# An antibody Fv against a bacterial CENP-V/GFA domain protein

The starting design is an antibody Fv, a pair of heavy and light variable domains, set against a bacterial CENP-V/GFA domain-containing protein. All structures and binding effects here are computed predictions, not laboratory measurements.

Target sequence: MNHSLEGSCQCGEVHYQIKGEPLVLYRCHCTECQKQSGSGFGMSMWVRNDDFKILRGSLKHFQRTADSGGKMECFFCGNCGVRIYHKTLNKKRDYIVLKPGTLHNTQALQPTADIWLKSKQAWFVPPDETDHFEGPPDFKEFLET

Starting design: VH: EVKLLESGPGLVAPSESLSITCTISGFRVRRYRVSWIRQPPGKGLEWLGVIWTSGSTTFNSLFKSRLSITRDNSKSQVFLEMDSLQTDDTAMYYCAKIDYYNVLAYWGQGTSVTVSS VL: EIVMTQSPKFMSTSIGDRVNITCKATQNIYNVLTWYQQKPGQSPQALIFLATYRDTGVPARFTGSGSGTDFTLTINNVKSEDLADYFCLQSYSTPFTFGSGTKLEIK

Here is the predicted structure of the unmutated complex.
Amino acid sequence: MNHSLEGSCQCGEVHYQIKGEPLVLYRCHCTECQKQSGSGFGMSMWVRNDDFKILRGSLKHFQRTADSGGKMECFFCGNCGVRIYHKTLNKKRDYIVLKPGTLHNTQALQPTADIWLKSKQAWFVPPDETDHFEGPPDFKEFLET
Amino acid sequence: EVKLLESGPGLVAPSESLSITCTISGFRVRRYRVSWIRQPPGKGLEWLGVIWTSGSTTFNSLFKSRLSITRDNSKSQVFLEMDSLQTDDTAMYYCAKIDYYNVLAYWGQGTSVTVSS
Amino acid sequence: EIVMTQSPKFMSTSIGDRVNITCKATQNIYNVLTWYQQKPGQSPQALIFLATYRDTGVPARFTGSGSGTDFTLTINNVKSEDLADYFCLQSYSTPFTFGSGTKLEIK
Repeated sequence: MNHSLEGSCQCGEVHYQIKGEPLVLYRCHCTECQKQSGSGFGMSMWVRNDDFKILRGSLKHFQRTADSGGKMECFFCGNCGVRIYHKTLNKKRDYIVLKPGTLHNTQALQPTADIWLKSKQAWFVPPDETDHFEGPPDFKEFLET
Repeated sequence: EVKLLESGPGLVAPSESLSITCTISGFRVRRYRVSWIRQPPGKGLEWLGVIWTSGSTTFNSLFKSRLSITRDNSKSQVFLEMDSLQTDDTAMYYCAKIDYYNVLAYWGQGTSVTVSS
Repeated sequence: EIVMTQSPKFMSTSIGDRVNITCKATQNIYNVLTWYQQKPGQSPQALIFLATYRDTGVPARFTGSGSGTDFTLTINNVKSEDLADYFCLQSYSTPFTFGSGTKLEIK
């Protein structure tokens, strides 16, 4: 399947494009993702670097340390603050982690895993259909074929 | 390259059970949903069910009492079983990968099953 | 269950014509609809994903339109190789449901 989907920040200054099927799509219930989203969880879509392109606008960024201990660079719109993606500063990763709620069409998105369930908001009941992880999964397995 | 290949018995007597194997390469069975579809000769497509990444299943209510979908992640295989076959279960049977946009983008070539005495 | 009503069931057309095939859903499926082409003796092949996105290698004369409940596949400048059955599929919610199909014949 070769399709090109587009997304943008809330104010419209930053536009991006993704190609093809993402590597993985999941909900993350860790407290950092709750803080980033201002919600019960964040969603993460992994997209290979070659499949991701900024069409217009520029992003500001900052660094943080993830709960797993990894260093991350987080990219957001400087005007409206919307997070677009982050990337790990690990030299061996060939992908970005997109915030898929910024896609222009989100109704078809189907996450397949719920991770960091040990810190989920109590009201949330993960669907039986997704893979359930109390903490982080083995992310290397998400890239294996 | 994503590939799905169905393998089944070809001919089945009425009232007997059907077992079809979907052998997969190019993606991990553990990480993707797989759906089963059939097509009676000269007719339209019928969705049979799905196995989710957790291993749970959802079936079309018309077939629910007769269907089972299972998988073996280590062998990269998904299995369809159907009980109590009748002649109108004669069809081409397909397995298909469901992507993260809920699209059935990759289908196997299908396997023909004839139910006849 | 979401019922997909596809029309026409059968269409005979000439090379160069424009053909419209429609699918109507009994409830909002947003854009979560796929159009398939099935040539004689073959498995279904995806043409249009998410109502409007062409798959790689699909000629530009195939276009998809619509959202919500009403969807159209348009074939402009029909060619002899377009002889096939055409199906829509909603995959917004289970059970996934297909349209009944359209057989396109070339005069």

Numbering runs sequentially along each chain. Binder residues are labelled heavy or light; the others belong to the target.

CDR-H3 sits at the centre of the interface. Heavy Y100 lies across the target's P22, V24, L25 and T112, while heavy Y101 meets a largely nonpolar patch that includes L5, M45 and L109. CDR-H2 faces the acidic loop around E129, and CDR-H1 arginines reach D131 and the C-terminus. The light chain covers the target's N-terminus and the loop bearing Q107.

## Trial 1: heavy D99E

With heavy D99E, predicted binding drops. This CDR-H3 aspartate rests against the target's E21, pairing two negative charges. Glutamate keeps both the contact and the likely repulsion, and the contacts do not show why it fares worse. The starting design remains the current lead.

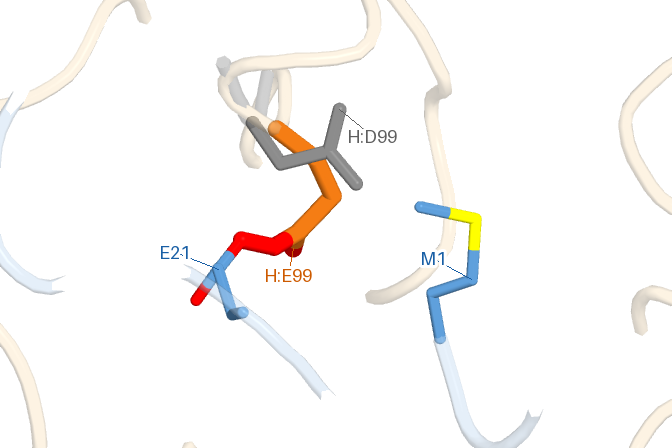
Heavy D99E is shown near target M1 and E21, with the old side chain gray, the new one orange and target residues blue. Each close-up shows one of several predicted models, with close polar atoms joined by dashes; the text goes by what most predictions agree on, which may be fewer bonds.

## Trial 2: heavy R30N

Following heavy R30N, the Fv is predicted to bind about as strongly as before. The CDR-H1 arginine only grazes the target's D131, as does asparagine. Its charge appears to contribute little in this pose, and the change is not kept.

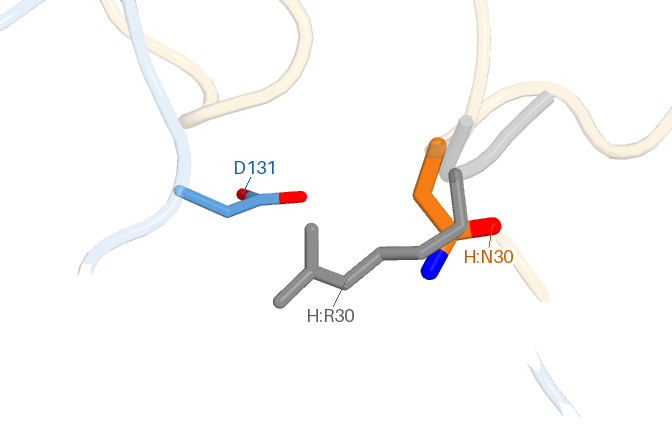
Heavy R30N is shown beside target D131.

## Trial 3: heavy Y101F

The predicted outlook for heavy Y101F is neutral. Without the hydroxyl, the ring still lies against the target's H3, L5, P22, M45 and L109, but leaves M1. Neighbouring heavy Y100 loses its packing and backbone hydrogen bond with E21. The hydroxyl seems dispensable, though tyrosine stays in the current lead.

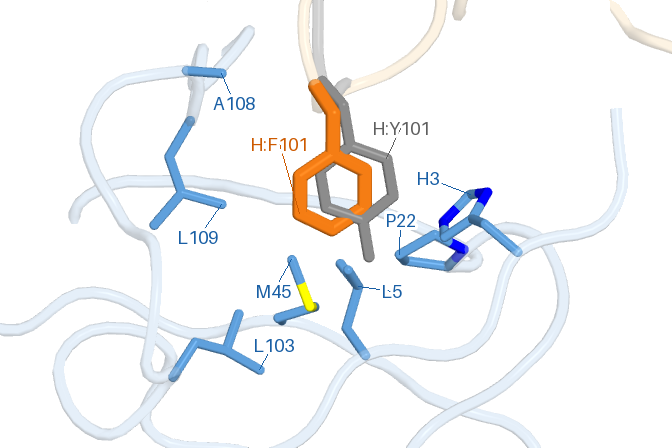
Heavy Y101F is shown among target H3, L5, P22, M45 and L109.

## Trial 4: heavy Y101W

With heavy Y101W, the modelled complex holds together much as before. The larger ring gives up the target's M1 and reaches I18 and L103. Heavy D99 gains a hydrogen bond to H3, heavy Y100 loses its backbone bond to Q110, and light A46 replaces light F49 against M1. These gains and losses may cancel, and the change is set aside.

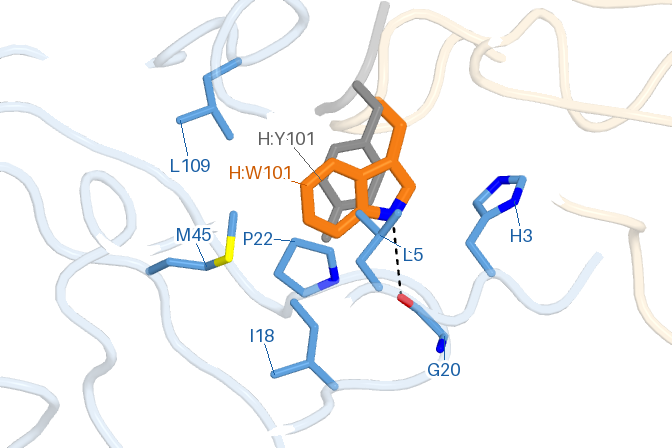
Heavy Y101W is shown with target L5, I18, P22, M45 and L109.

## Trial 5: heavy T53P

Heavy T53P raises predicted binding. The CDR-H2 threonine hydrogen-bonds to the backbone of the target's T112 and E129; proline surrenders those bonds but still rests on T112. Around it, heavy W52 gains contact with Q110 and T112, and heavy S56 with E129. Heavy S54 loses its bond to D128, along with its packing and backbone-to-backbone bond with E129.

Proline restricts backbone motion, so it may hold the loop in a shape whose packing outweighs the lost bonds. This design becomes the current lead.

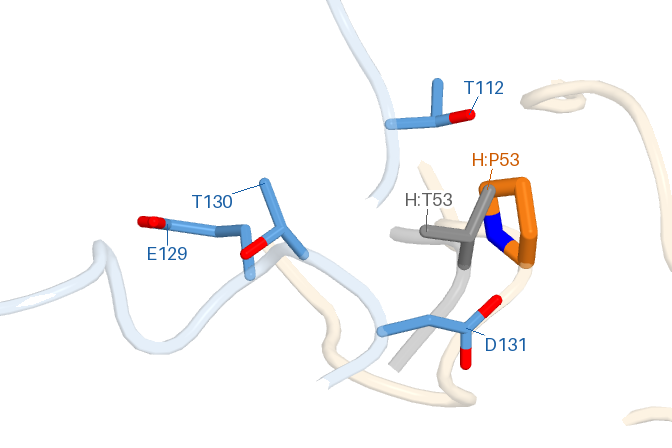
Heavy T53P is shown near target T112, E129, T130 and D131.

## Trial 6: heavy Y100K

Following heavy Y100K, the Fv is predicted to bind far more weakly. The tyrosine covers the target's P22, V24, L25 and T112, and its backbone bonds to that of Q110. The lysine variant cannot be placed reliably, so its contacts are unknown. A flexible, charged chain is plausibly a poor substitute for a broad ring on this mostly nonpolar surface. Tyrosine stays.

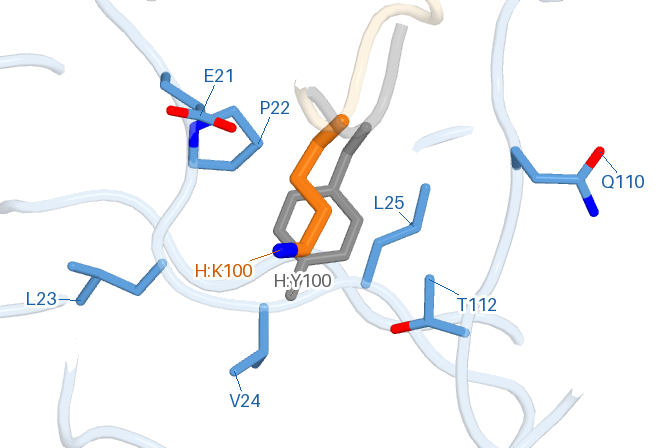
Heavy Y100K is shown with target P22, V24, L25, Q110 and T112.

## Trial 7: heavy V103L

Heavy V103L is likely neutral for predicted binding. This CDR-H3 valine brushes the target's M1, and leucine brushes H3 as well. Such glancing contact probably buries little extra surface, and the current lead keeps valine.

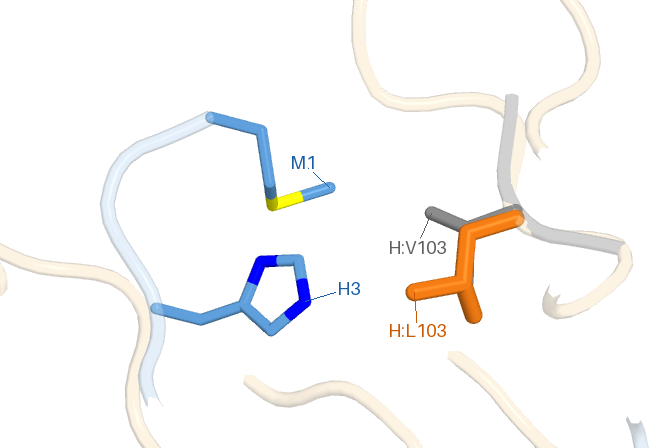
Heavy V103L is shown beside target M1 and H3.

## Trial 8: heavy D99E

With heavy D99E, now alongside heavy P53, the modelled complex is about as stable as the current lead. Either acid sits against the target's E21. Heavy Y100 gains a backbone hydrogen bond to E21, while light D55 loses its contact with M1 and its bond to N2. The like charges remain together, and the change is not kept.

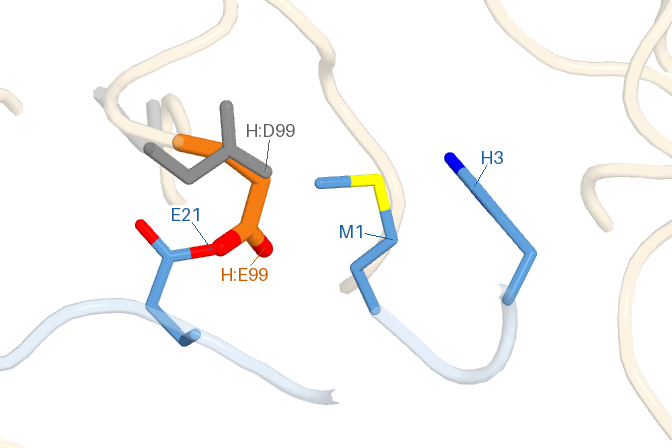
Heavy D99E is shown with target M1, H3 and E21.

## Trial 9: light Y30T

Predicted binding holds steady with light Y30T. Tyrosine and threonine both rest on the target's Q107, suggesting that this CDR-L1 position does not need a ring. Elsewhere, heavy R28 gains a bond to the E144 backbone and heavy Y100 contacts E21, without evident benefit. The current lead stands.

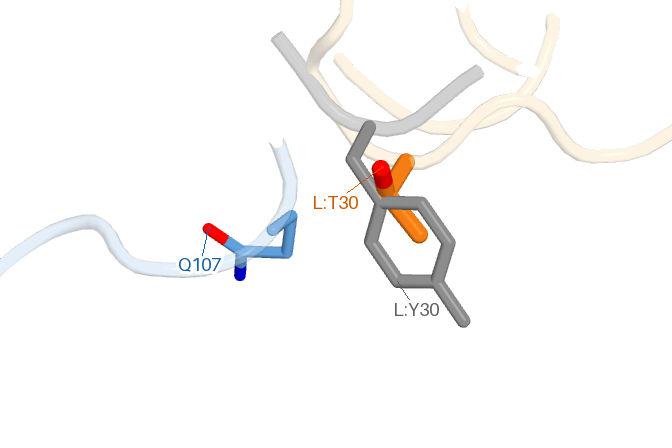
Light Y30T is shown against target Q107.

## Trial 10: light Y53F

Following light Y53F, expected binding is about as strong as before. The CDR-L2 ring stays on the target's L5 but loses its hydrogen bond to N105, while light F49 gains contact with M1. The bond may be worth little, or the new packing may offset it. Tyrosine is retained.

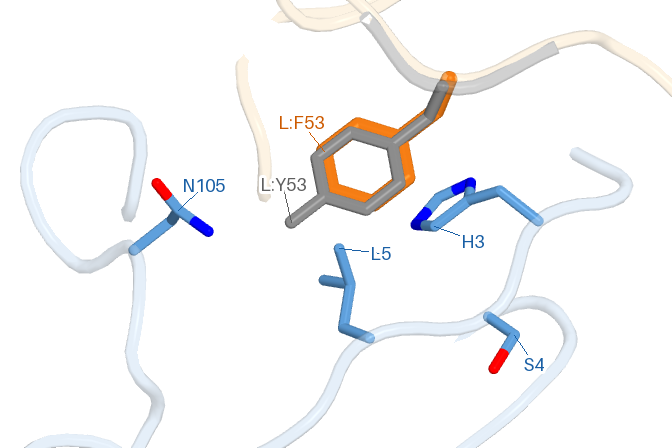
Light Y53F is shown with target H3, S4, L5 and N105.

## Trial 11: light N31G

The computed outlook for light N31G is neutral. The CDR-L1 asparagine only skims the target's N105, and glycine makes no lasting contact. There is apparently little to lose here, and the current lead is unchanged.

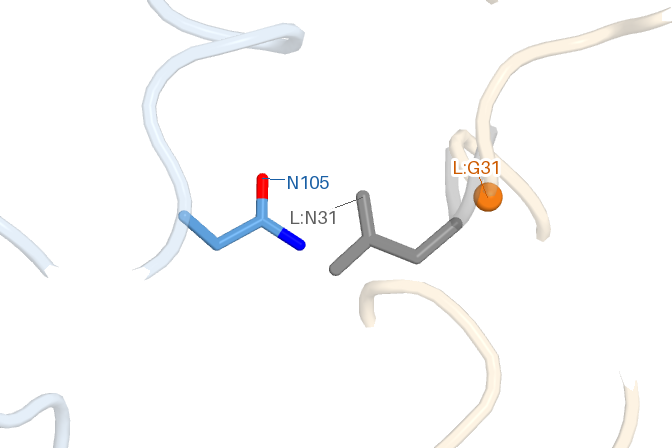
Light N31G is shown near target N105.

## Trial 12: heavy Y101F

Owing to heavy Y101F, this time combined with heavy P53, the modelled complex strengthens. Phenylalanine keeps the tyrosine's contacts with the target's L5, P22, M45 and L109, and adds L103. A ring with no hydroxyl to bury may suit this nonpolar pocket better.

The same change is neutral in trial 3, so its benefit seems to depend on the surrounding pose. Reaching L103 is not sufficient either, since tryptophan does so without a gain. The design with heavy P53 and F101 becomes the current lead.

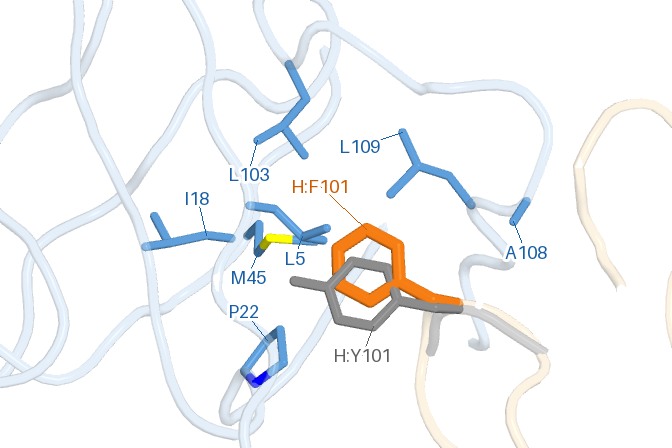
Heavy Y101F is shown among target L5, P22, M45, L103 and L109.

## Trial 13: heavy F101M

Heavy F101M lowers predicted binding. Methionine keeps the target's L5 and L109 and picks up A108, but loses P22, M45 and L103. Heavy Y100 leaves V24, contacts E21 and bonds to H3, while heavy R31 gains a bond to the E141 backbone. Since all the aromatic residues tried here reach P22 and M45, the pocket probably needs a ring's breadth as well as nonpolar character. Phenylalanine stays.

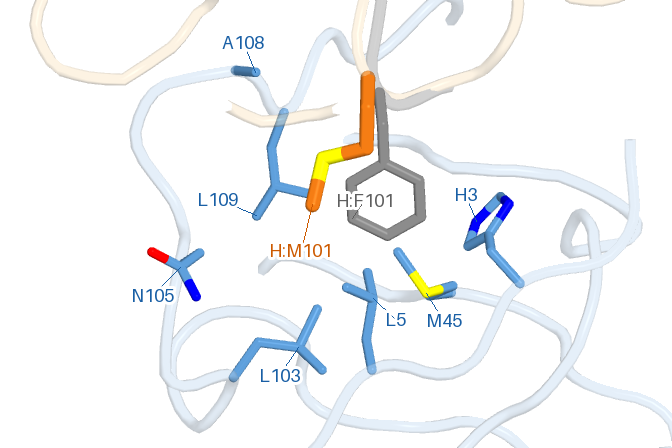
Heavy F101M is shown with target L5, M45, L103, A108 and L109.

## Trial 14: light N31Y

Following light N31Y, the Fv is expected to bind about as well as before. Asparagine has only faint contact with the target's N105 and Q107. Tyrosine lies against both and hydrogen-bonds to Q107 and to the backbone of T106 and Q107. The new bonds may merely replace bonds to water. As glycine is also neutral, the position seems to matter little, and asparagine remains.

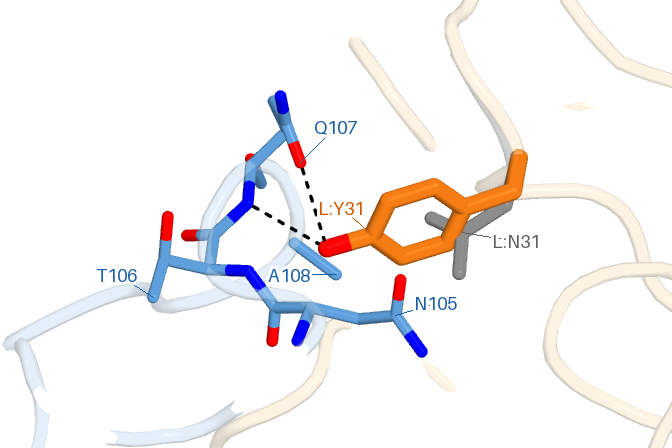
Light N31Y is shown along target N105, T106, Q107 and A108.

## Trial 15: heavy S54D

The predicted outlook for heavy S54D is strongly negative. The CDR-H2 serine bonds to the backbone of the target's E129 and rests on D131. Aspartate loses both interactions and lies against E129 instead, while light F49 gains contact with L5. A negative charge among D128, E129 and D131 is probably repelled, compounding the lost bond. Serine stays.

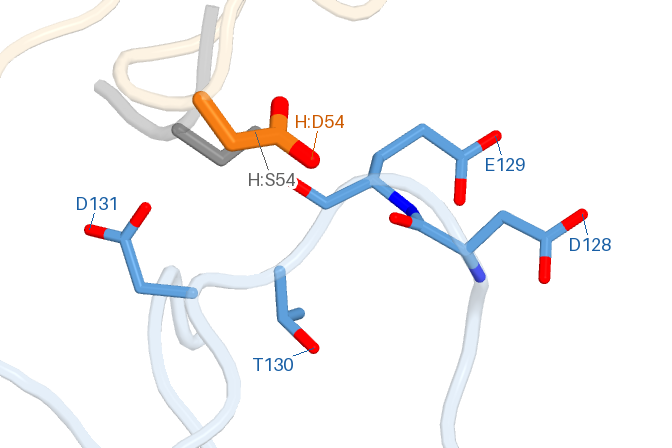
Heavy S54D is shown beside target D128, E129, T130 and D131.

## Trial 16: heavy D99E

With heavy D99E added to heavy P53 and F101, the modelled complex weakens. Aspartate is close to the target's E21, and the longer glutamate presses directly against it, which may sharpen the repulsion. That cannot be the whole explanation, because both acids touch E21 in trials 1 and 8, with differing outcomes. Aspartate is retained.

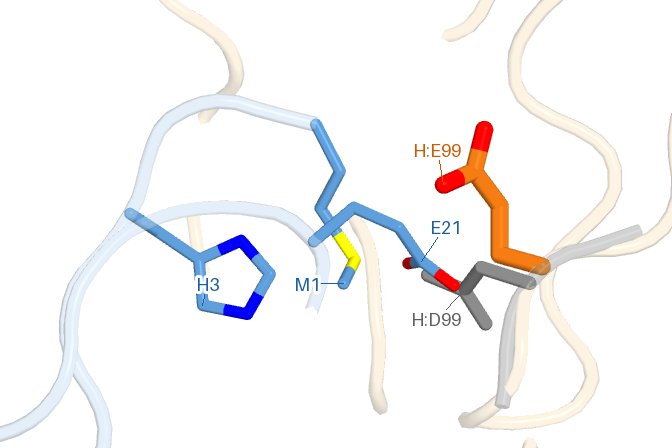
Heavy D99E is shown near target M1, H3 and E21.

## Trial 17: heavy R28A

Predicted binding falls with heavy R28A. The CDR-H1 arginine hydrogen-bonds to the backbone of the target's E141 and E144, at the end of a helix and just beyond it. Alanine only touches T145. The loss probably reflects both the missing bonds and the removal of a positive charge near this acidic tail. Arginine stays.

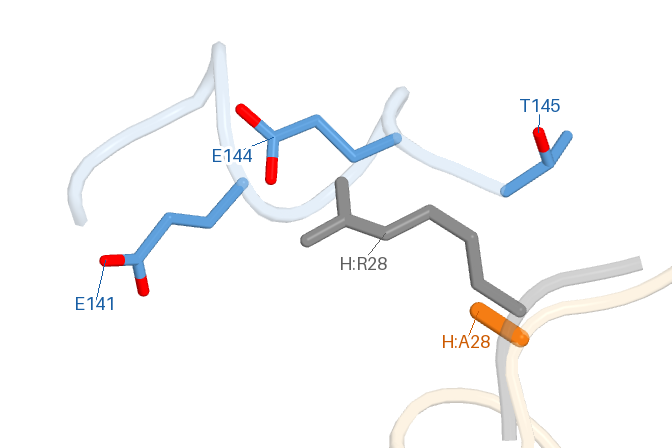
Heavy R28A is shown with target E141, E144 and T145.

## The resulting design

The best design carries heavy T53P and heavy Y101F, with the light chain unchanged. It is predicted to bind far better than the starting design, and its interface is modelled with confidence.

Final design: VH: EVKLLESGPGLVAPSESLSITCTISGFRVRRYRVSWIRQPPGKGLEWLGVIWPSGSTTFNSLFKSRLSITRDNSKSQVFLEMDSLQTDDTAMYYCAKIDYFNVLAYWGQGTSVTVSS VL: EIVMTQSPKFMSTSIGDRVNITCKATQNIYNVLTWYQQKPGQSPQALIFLATYRDTGVPARFTGSGSGTDFTLTINNVKSEDLADYFCLQSYSTPFTFGSGTKLEIK

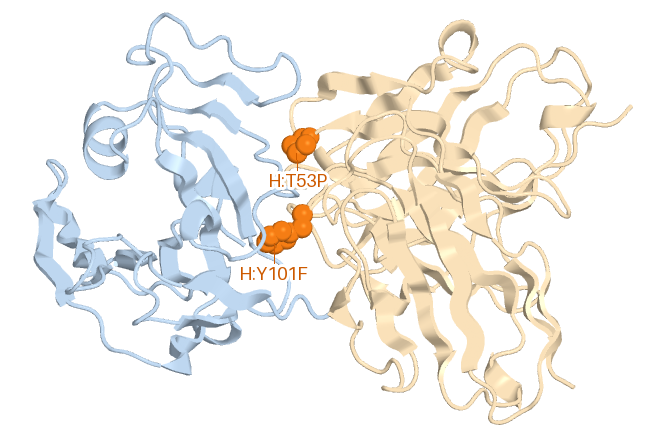
The whole final complex is shown with the target pale blue, the binder pale orange and the changed side chains as orange spheres.

## What this target wants from a binder

The predictions favor an aromatic pair in CDR-H3: tyrosine at heavy 100 over the target's V24, L25 and T112, and phenylalanine at heavy 101 among L5, P22, M45, L103 and L109. In CDR-H2 they favor proline at heavy 53 against T112, followed by a small, uncharged hydrogen-bonding residue, serine, at heavy 54. Arginine at heavy 28 supplies the reach and charge to engage the target's acidic tail.

Heavy 30 and 103 and light 30, 31 and 53 tolerate the substitutions tried, and added contacts there bring no predicted gain. The models argue against lysine at heavy 100, methionine at heavy 101, alanine at heavy 28 and an acid at heavy 54. At heavy 99, beside the target's E21, glutamate never improves on aspartate, and an uncharged residue remains untested.